The starting design was a 90-residue minibinder directed at an HTH luxR-type domain-containing protein from Sphingomonadales. The target sequence used here may be one domain of that protein.

Target sequence: MHQNALNVEPHLTFREHQILELVAVGCSAKQIAIEINIAPRTVERHIENVRLKLNARNRAHLITQAMHLGLLVIETPSPDEPTLFELK

Starting binder sequence: HSVEPALGIDIDDLYLLGQFVVESKRGRYVRFTIYQSSSGGFLAVVRVLRVPREMVISEREFRRRLRRVMRRMSPEQRRKLLEIVDRQLQ

Here is the predicted structure of the unmutated complex.
Amino acid sequence: MHQNALNVEPHLTFREHQILELVAVGCSAKQIAIEINIAPRTVERHIENVRLKLNARNRAHLITQAMHLGLLVIETPSPDEPTLFELK
Amino acid sequence: HSVEPALGIDIDDLYLLGQFVVESKRGRYVRFTIYQSSSGGFLAVVRVLRVPREMVISEREFRRRLRRVMRRMSPEQRRKLLEIVDRQLQ
């Protein structure tokens, strides 16, 4: 349903989506903070924002909700570097 | 997952528009994640996946869905994105 124009998709920022993916592979807020070089308190704030945007009761429910909305791809953890294309 | 755009885009202003996993002609699985900037630009993030995923869509279905995403884009942005898609799905 993430393509439905009448049902507004959750408005996840890049950072929120990045953190959601790390939570899904089992990273703690502390591990995420180290990985993306921000404060652990900031990571916790982002996780809480995602939880609220997805109407999740807790972190486990958050993952279930994210999967149902097509925001997560189940894959083997990989350190692959993505390619970024800015469209100006 | 230590990805940080080097393009000067303020990542706090990027919002997710869609995420798609598509099988290329050579049999690779490619994930496209598309964000819109509040300032009008877009970011396409492309990742080749190592293993098949349950949520893979056909290239035809991907391009159909992508047309709706591209309605938010200028003709030049659309052209650049389609060029990326064509190259990545070879």

All structures and binding outcomes came from computation, and nothing was measured.

The binder held the target through backbone pairing at two sites. In its first strand, L14 and L16 hydrogen-bonded to the backbone of target F14 and L12, where a target loop ran into a helix. In its third strand, F42, A44 and V46 paired with target L87, F85 and T83, and its second helix covered the side chains of target F85 and L87. From the binder's second strand, Y35 met target F14 and H17, and R31 formed a salt bridge with target E21. This design served as the first lead.

Trial 1 made the replacements Y15→R/L16→P/F42→A. Binder Y15 had rested against target H11 and T13, L16 had paired with target L12 and touched target H17, and F42 had paired with target L87. The resulting complex was likely looser than with the current lead. No reliable binding pose emerged. Proline lacks the amide hydrogen used in strand pairing, which made L16→P a plausible cause, although two aromatic contacts were removed along with it.

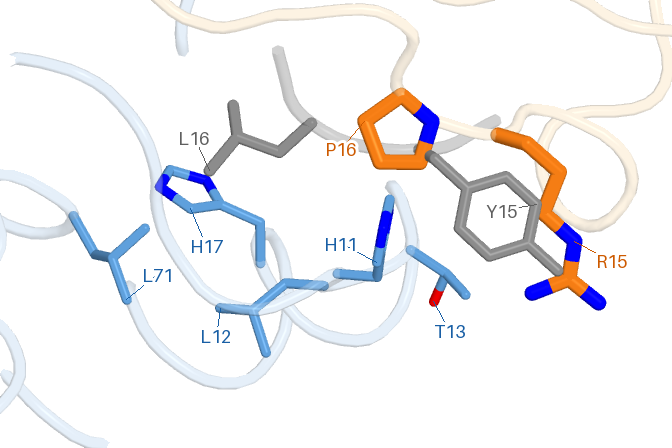
Binder L16→P and Y15→R beside target H11, L12, T13 and H17, with old side chains in gray, new ones in orange and target residues in blue. Here and below, any dashes link polar atoms that lie close in one sampled model; the text follows the consensus of the predictions, so the two can differ.

Trial 2 introduced P5→W/R68→H, in the binder's opening loop and first helix. Neither original residue had a lasting contact with the target. The variant's interface was predicted to bind about as well as the current lead's, and the replacements were dropped. The new side chains also found no lasting partner, which probably explained why such large chemical changes mattered so little.

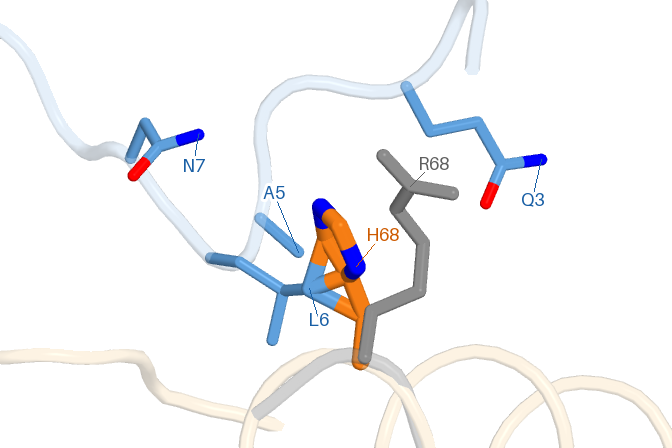
Binder R68→H, shown with target Q3, A5, L6 and N7.

Trial 3 changed the binder by D12→H/G41→F/R68→V. Only G41, in the third strand, had reached the target, grazing its L87. The computed outcome for binding was essentially no change, so the lead stayed. Binder F41 now lay against target E86, and Q19 gained hydrogen bonds to target E21, G70 and V73. However, binder I9 left target E86 and L43 left target F14, so gains and losses may have cancelled.

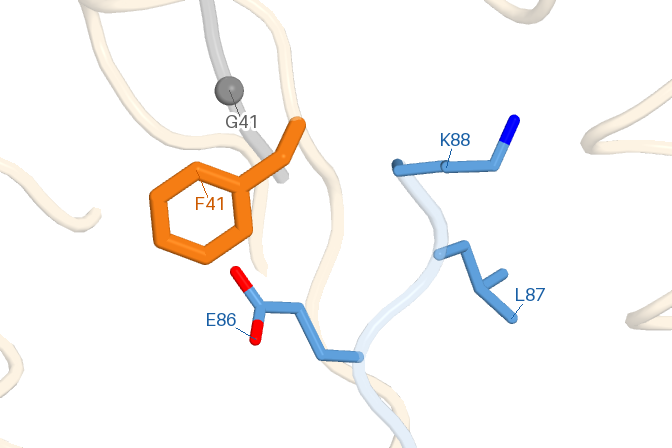
Binder G41→F beside target E86, L87 and K88.

Trial 4 combined L16→P/V46→Y/Q77→M. Binder L16 had paired with target L12, V46 had paired with target T83 and leaned on target F85, and Q77 in the second helix had hydrogen-bonded to the backbone of target L87. The complex was expected to be looser than with the current lead, and the binder could not be placed with confidence. Proline again may have disrupted the first strand, but crowding by tyrosine or loss of the glutamine hydrogen bond could also have contributed.

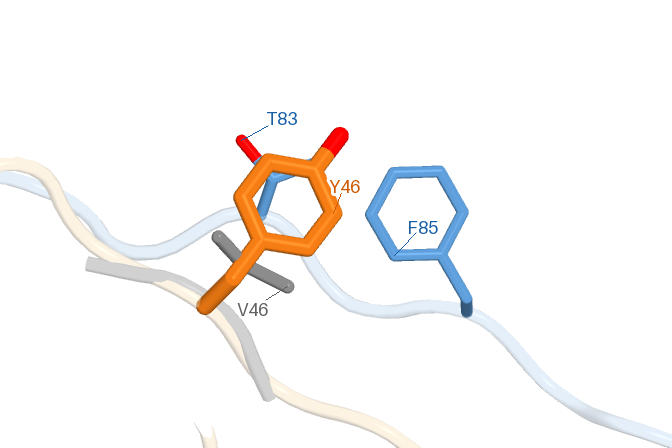
Binder V46→Y near target T83 and F85, with the variant laid onto the earlier design's pose.

Trial 5 tested T33→D/L49→M. Binder T33, in the second strand, had brushed target H17, and loop residue L49 had rested on target E75. The variant's interface was modelled as binding much like the current lead's, and it was not retained. Binder D33 still only brushed target H17, while M49 reached target V73 as well as E75. The extra reach of the flexible methionine apparently added little in this combination.

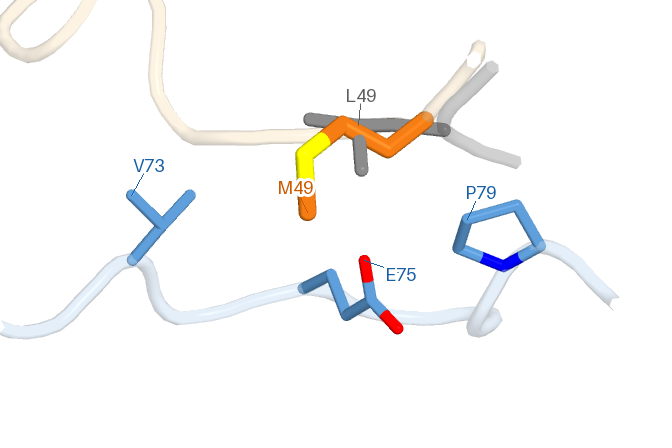
Binder L49→M with target V73, E75 and P79.

Trial 6 altered the binder's third strand by L43→R/A44→S. L43 had sat against target F14 and L84, and A44 had paired with the backbone of target F85. The predicted outcome for binding was a decline, with no dependable pose. Placing a charge between two hydrophobic target residues seemed the likelier cause, though the serine was not tested separately.

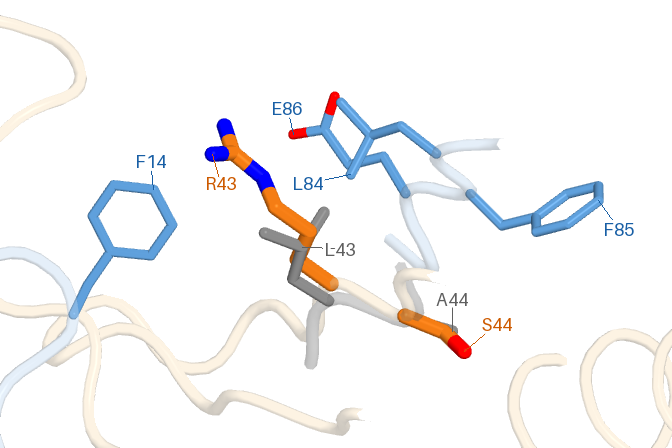
Binder L43→R and A44→S beside target F14, L84, F85 and E86.

Trial 7 placed K80→M/Q88→F in the binder's second helix. K80 had lightly touched target L87 and K88, and Q88 had just reached target F85. The complex bearing these replacements was likely looser than with the current lead. Its arrangement was uncertain, and the faint original contacts did not explain the decline.

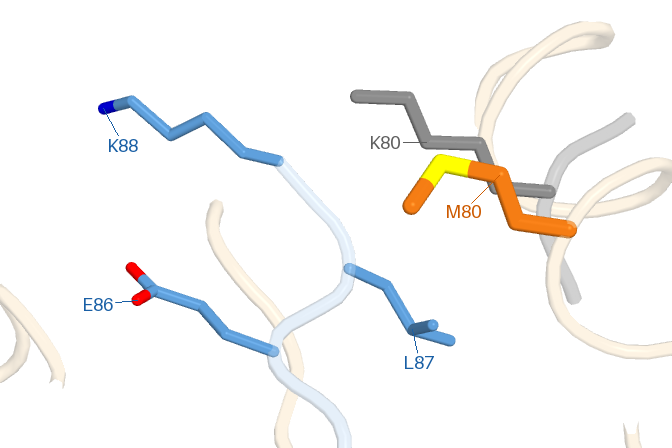
Binder K80→M near target E86, L87 and K88.

Trial 8 made P5→I/L14→V. Binder P5 had no persistent partner, whereas L14 had held target F14 through both backbone and side chain. The variant's interface was predicted to bind worse, and no trustworthy pose was found. Valine generally suits a strand, but it is shorter than leucine and may have covered the target's ring less well. An effect of the loop replacement could not be excluded.

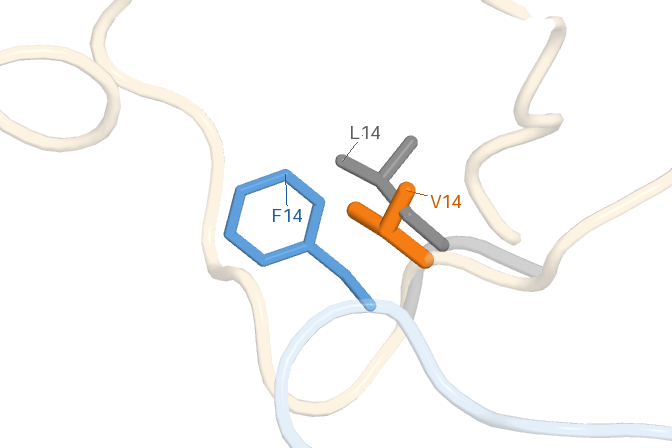
Binder L14→V beside target F14.

Trial 9 changed the binder by F20→I/L49→M. F20, in the first strand, had no regular target contact, and L49 had lain against target E75. The computed outcome for binding was no appreciable change, and the lead was kept. Binder I20 remained outside the interface, and M49 again added target V73. That added contact had now appeared in two combinations without a predicted benefit, suggesting it was of little value.

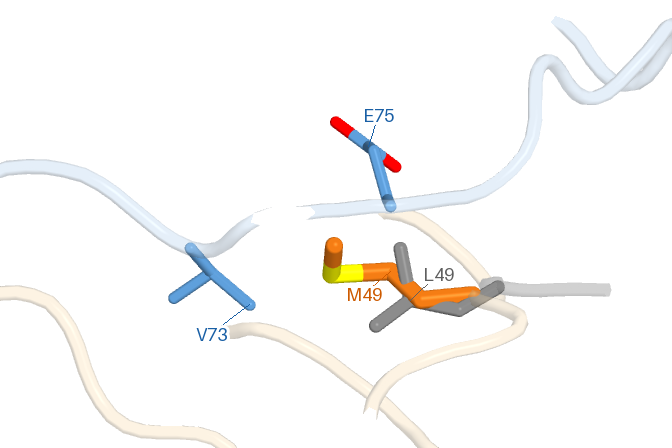
Binder L49→M with target V73 and E75.

Trial 10 combined Y35→Q/L49→Y/R50→Y. Binder Y35 had pressed against target F14 and hydrogen-bonded to target H17, L49 had met target E75, and R50 had skimmed target T76. The complex was expected to be looser than with the current lead, and its pose was unresolved. Glutamine can form hydrogen bonds but cannot supply an aromatic face for target F14, a possible reason for the loss. The two new loop tyrosines may also have fitted poorly.

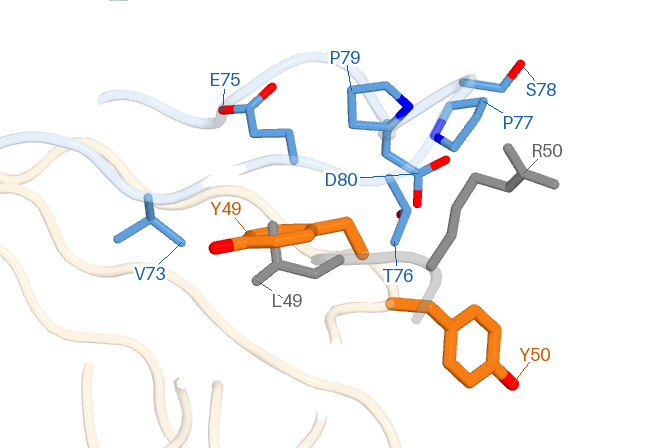
Binder R50→Y and L49→Y beside target V73 and the stretch from E75 to D80.

Trial 11 introduced G18→D/M55→Q, in the binder's first strand and the loop after its third. Neither original residue had a lasting target contact. The variant's interface was predicted to bind better, and it became the current lead with both replacements. Binder Q55 lay against target V73 and hydrogen-bonded to the backbone of target I74, while nearby binder V51 gained contact with target E75. D18 had no regular partner. The glutamine amide may have secured this target loop in a way methionine could not, although its effect was not isolated.

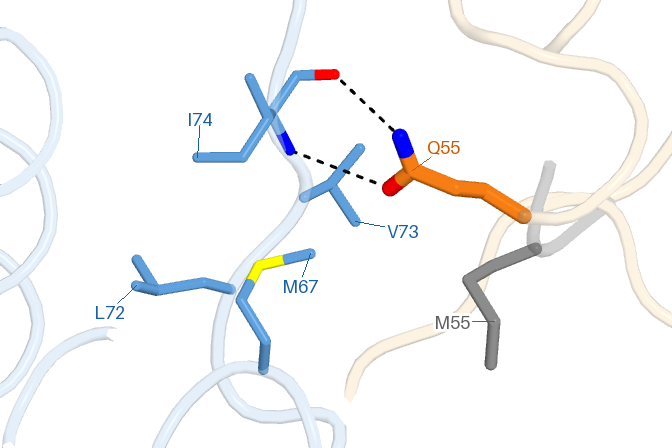
Binder M55→Q with target M67, L72, V73 and I74.

Trial 12 tested Y15→H/V21→L in the first strand of the new lead. Binder Y15 had covered target H11 and T13, and V21 had only grazed target V73. The complex was likely far looser than with the current lead, and no convincing pose remained. The smaller histidine ring may have covered that patch inadequately, while the longer leucine could have crowded its surroundings.

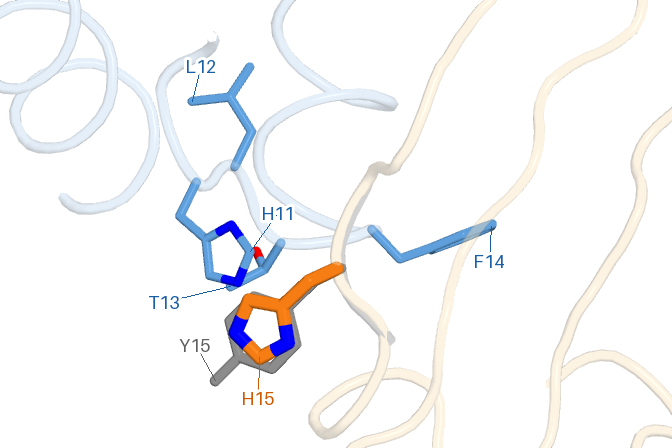
Binder Y15→H beside target H11, L12, T13 and F14.

Trial 13 changed the binder by E4→W/Y15→N. Loop residue E4 had made glancing contact with target Q18 and L84, and Y15 had rested on target H11 and T13. The predicted outcome for binding was a large decline. Binder W4 settled against target F14 and L84, but N15 scarcely reached target L12 and T13. Every variant replacing Y15, whether by arginine, histidine or asparagine, had fared worse. This suggested that the broad tyrosine ring mattered, though each variant carried other replacements too.

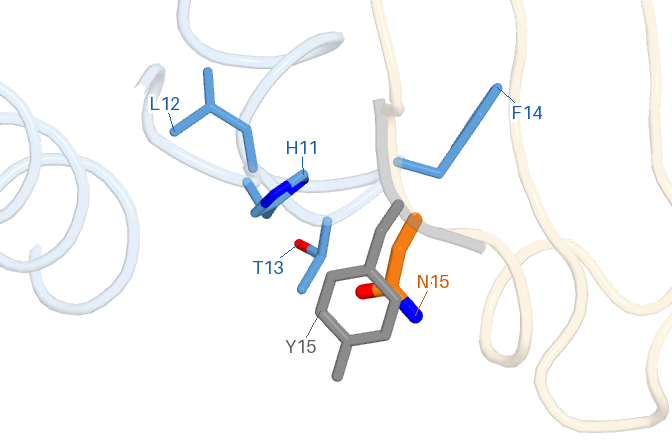
Binder Y15→N beside target H11, L12, T13 and F14.

Trial 14 placed L81→E/I84→T in the binder's second helix, where L81 had contacted target L87 and I84 had contacted target F85. The variant's interface was computed to bind far worse, and it could not be positioned reliably. A charged and a smaller polar side chain probably made a poor cover for these hydrophobic target residues, and may also have unsettled the binder's own fold.

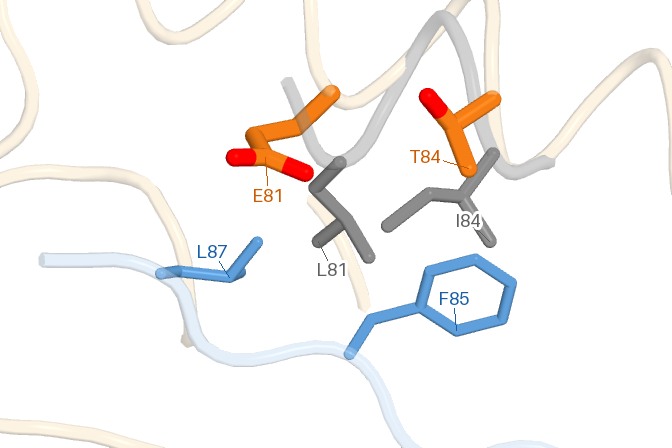
Binder L81→E and I84→T near target F85 and L87, with the variant laid onto the earlier design's pose.

Trial 15 made G8→S/Q19→L. Binder G8, in the opening loop, had just reached target E86, and Q19 in the first strand had hydrogen-bonded to the backbone of target L71. The complex was predicted to be far tighter than with the current lead, and both replacements were carried forward. Binder S8 formed a backbone hydrogen bond with target E86 and further hydrogen bonds to target E86 and K88. L19 gave up the glutamine's bond and lay lightly against target H17, G70, L71 and V73. Anchoring of the loop by serine was the more visible explanation, but leucine may have helped as well.

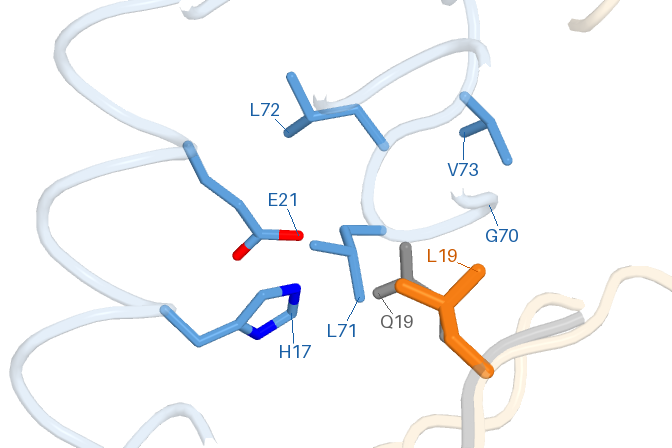
Binder Q19→L among target H17, E21, G70, L71 and V73.

Trial 16 changed the binder by V3→L/L16→F/R31→K. In the current lead, loop residue V3 had no persistent contact, L16 paired with target L12 and touched target H17, and R31 formed salt bridges with target E21 and E75. The predicted outcome for binding was an improvement, and all three replacements were kept. Binder F16 preserved the backbone pairing and spanned target H17 and L71. K31 kept the salt bridges, L3 brushed target Q18, and V21 settled onto target V73. The larger ring plausibly filled space between the target's helix and loop, though the credit could not be divided among the replacements.

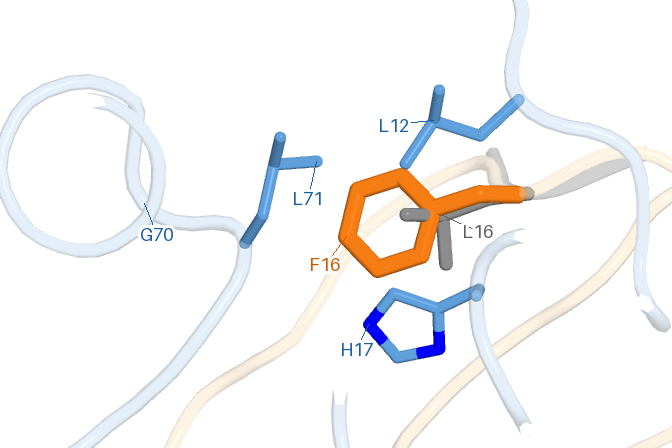
Binder L16→F with target L12, H17, G70 and L71.

The best design overall was the product of trial 16, carrying V3→L/G8→S/L16→F/G18→D/Q19→L/R31→K/M55→Q. It was predicted to bind far better than the starting design, and its interface was modelled with confidence.

Final binder sequence: HSLEPALSIDIDDLYFLDLFVVESKRGRYVKFTIYQSSSGGFLAVVRVLRVPREQVISEREFRRRLRRVMRRMSPEQRRKLLEIVDRQLQ

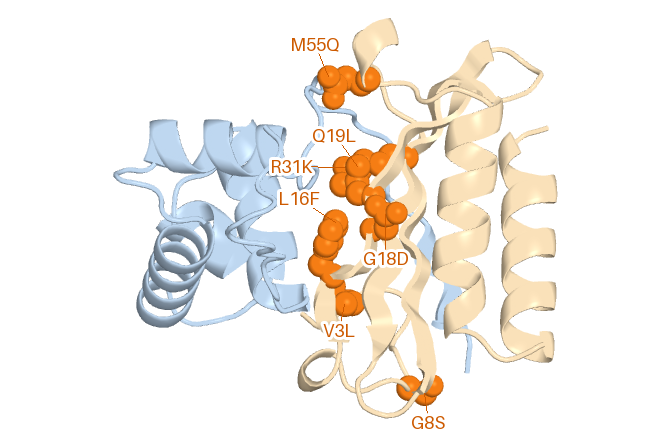
The whole final complex, with the target in pale blue, the binder in pale orange and side chains that differ from the start as orange spheres.

Taken together, the predictions favored a binder that paired its backbone with the target at both sites, using positions 14 and 16 against target F14 and L12, and positions 42, 44 and 46 against the target strand from T83 to L87. At the first site they favored large hydrophobic or aromatic binder side chains: leucine at 14 and 43 and tyrosine at 35 around target F14, tyrosine at 15 over target H11 and T13, and phenylalanine at 16 across target H17 and L71. At the second, they favored a nonpolar cover of binder F42, V46, L81 and I84 over target F85 and L87. Around the edges, the better designs had polar groups with specific partners: serine at 8 for target E86 and K88, glutamine at 55 for the backbone of target I74, and a positive charge at 31 for target E21 and E75.

Because replacements always came in groups, these preferences remained inferences. The predictions argued against proline in a pairing strand, replacing binder Y15, shrinking L14 or Y35, and putting charge at binder positions 43 or 81. They also gave little support to adding peripheral bulk simply to touch more of the target.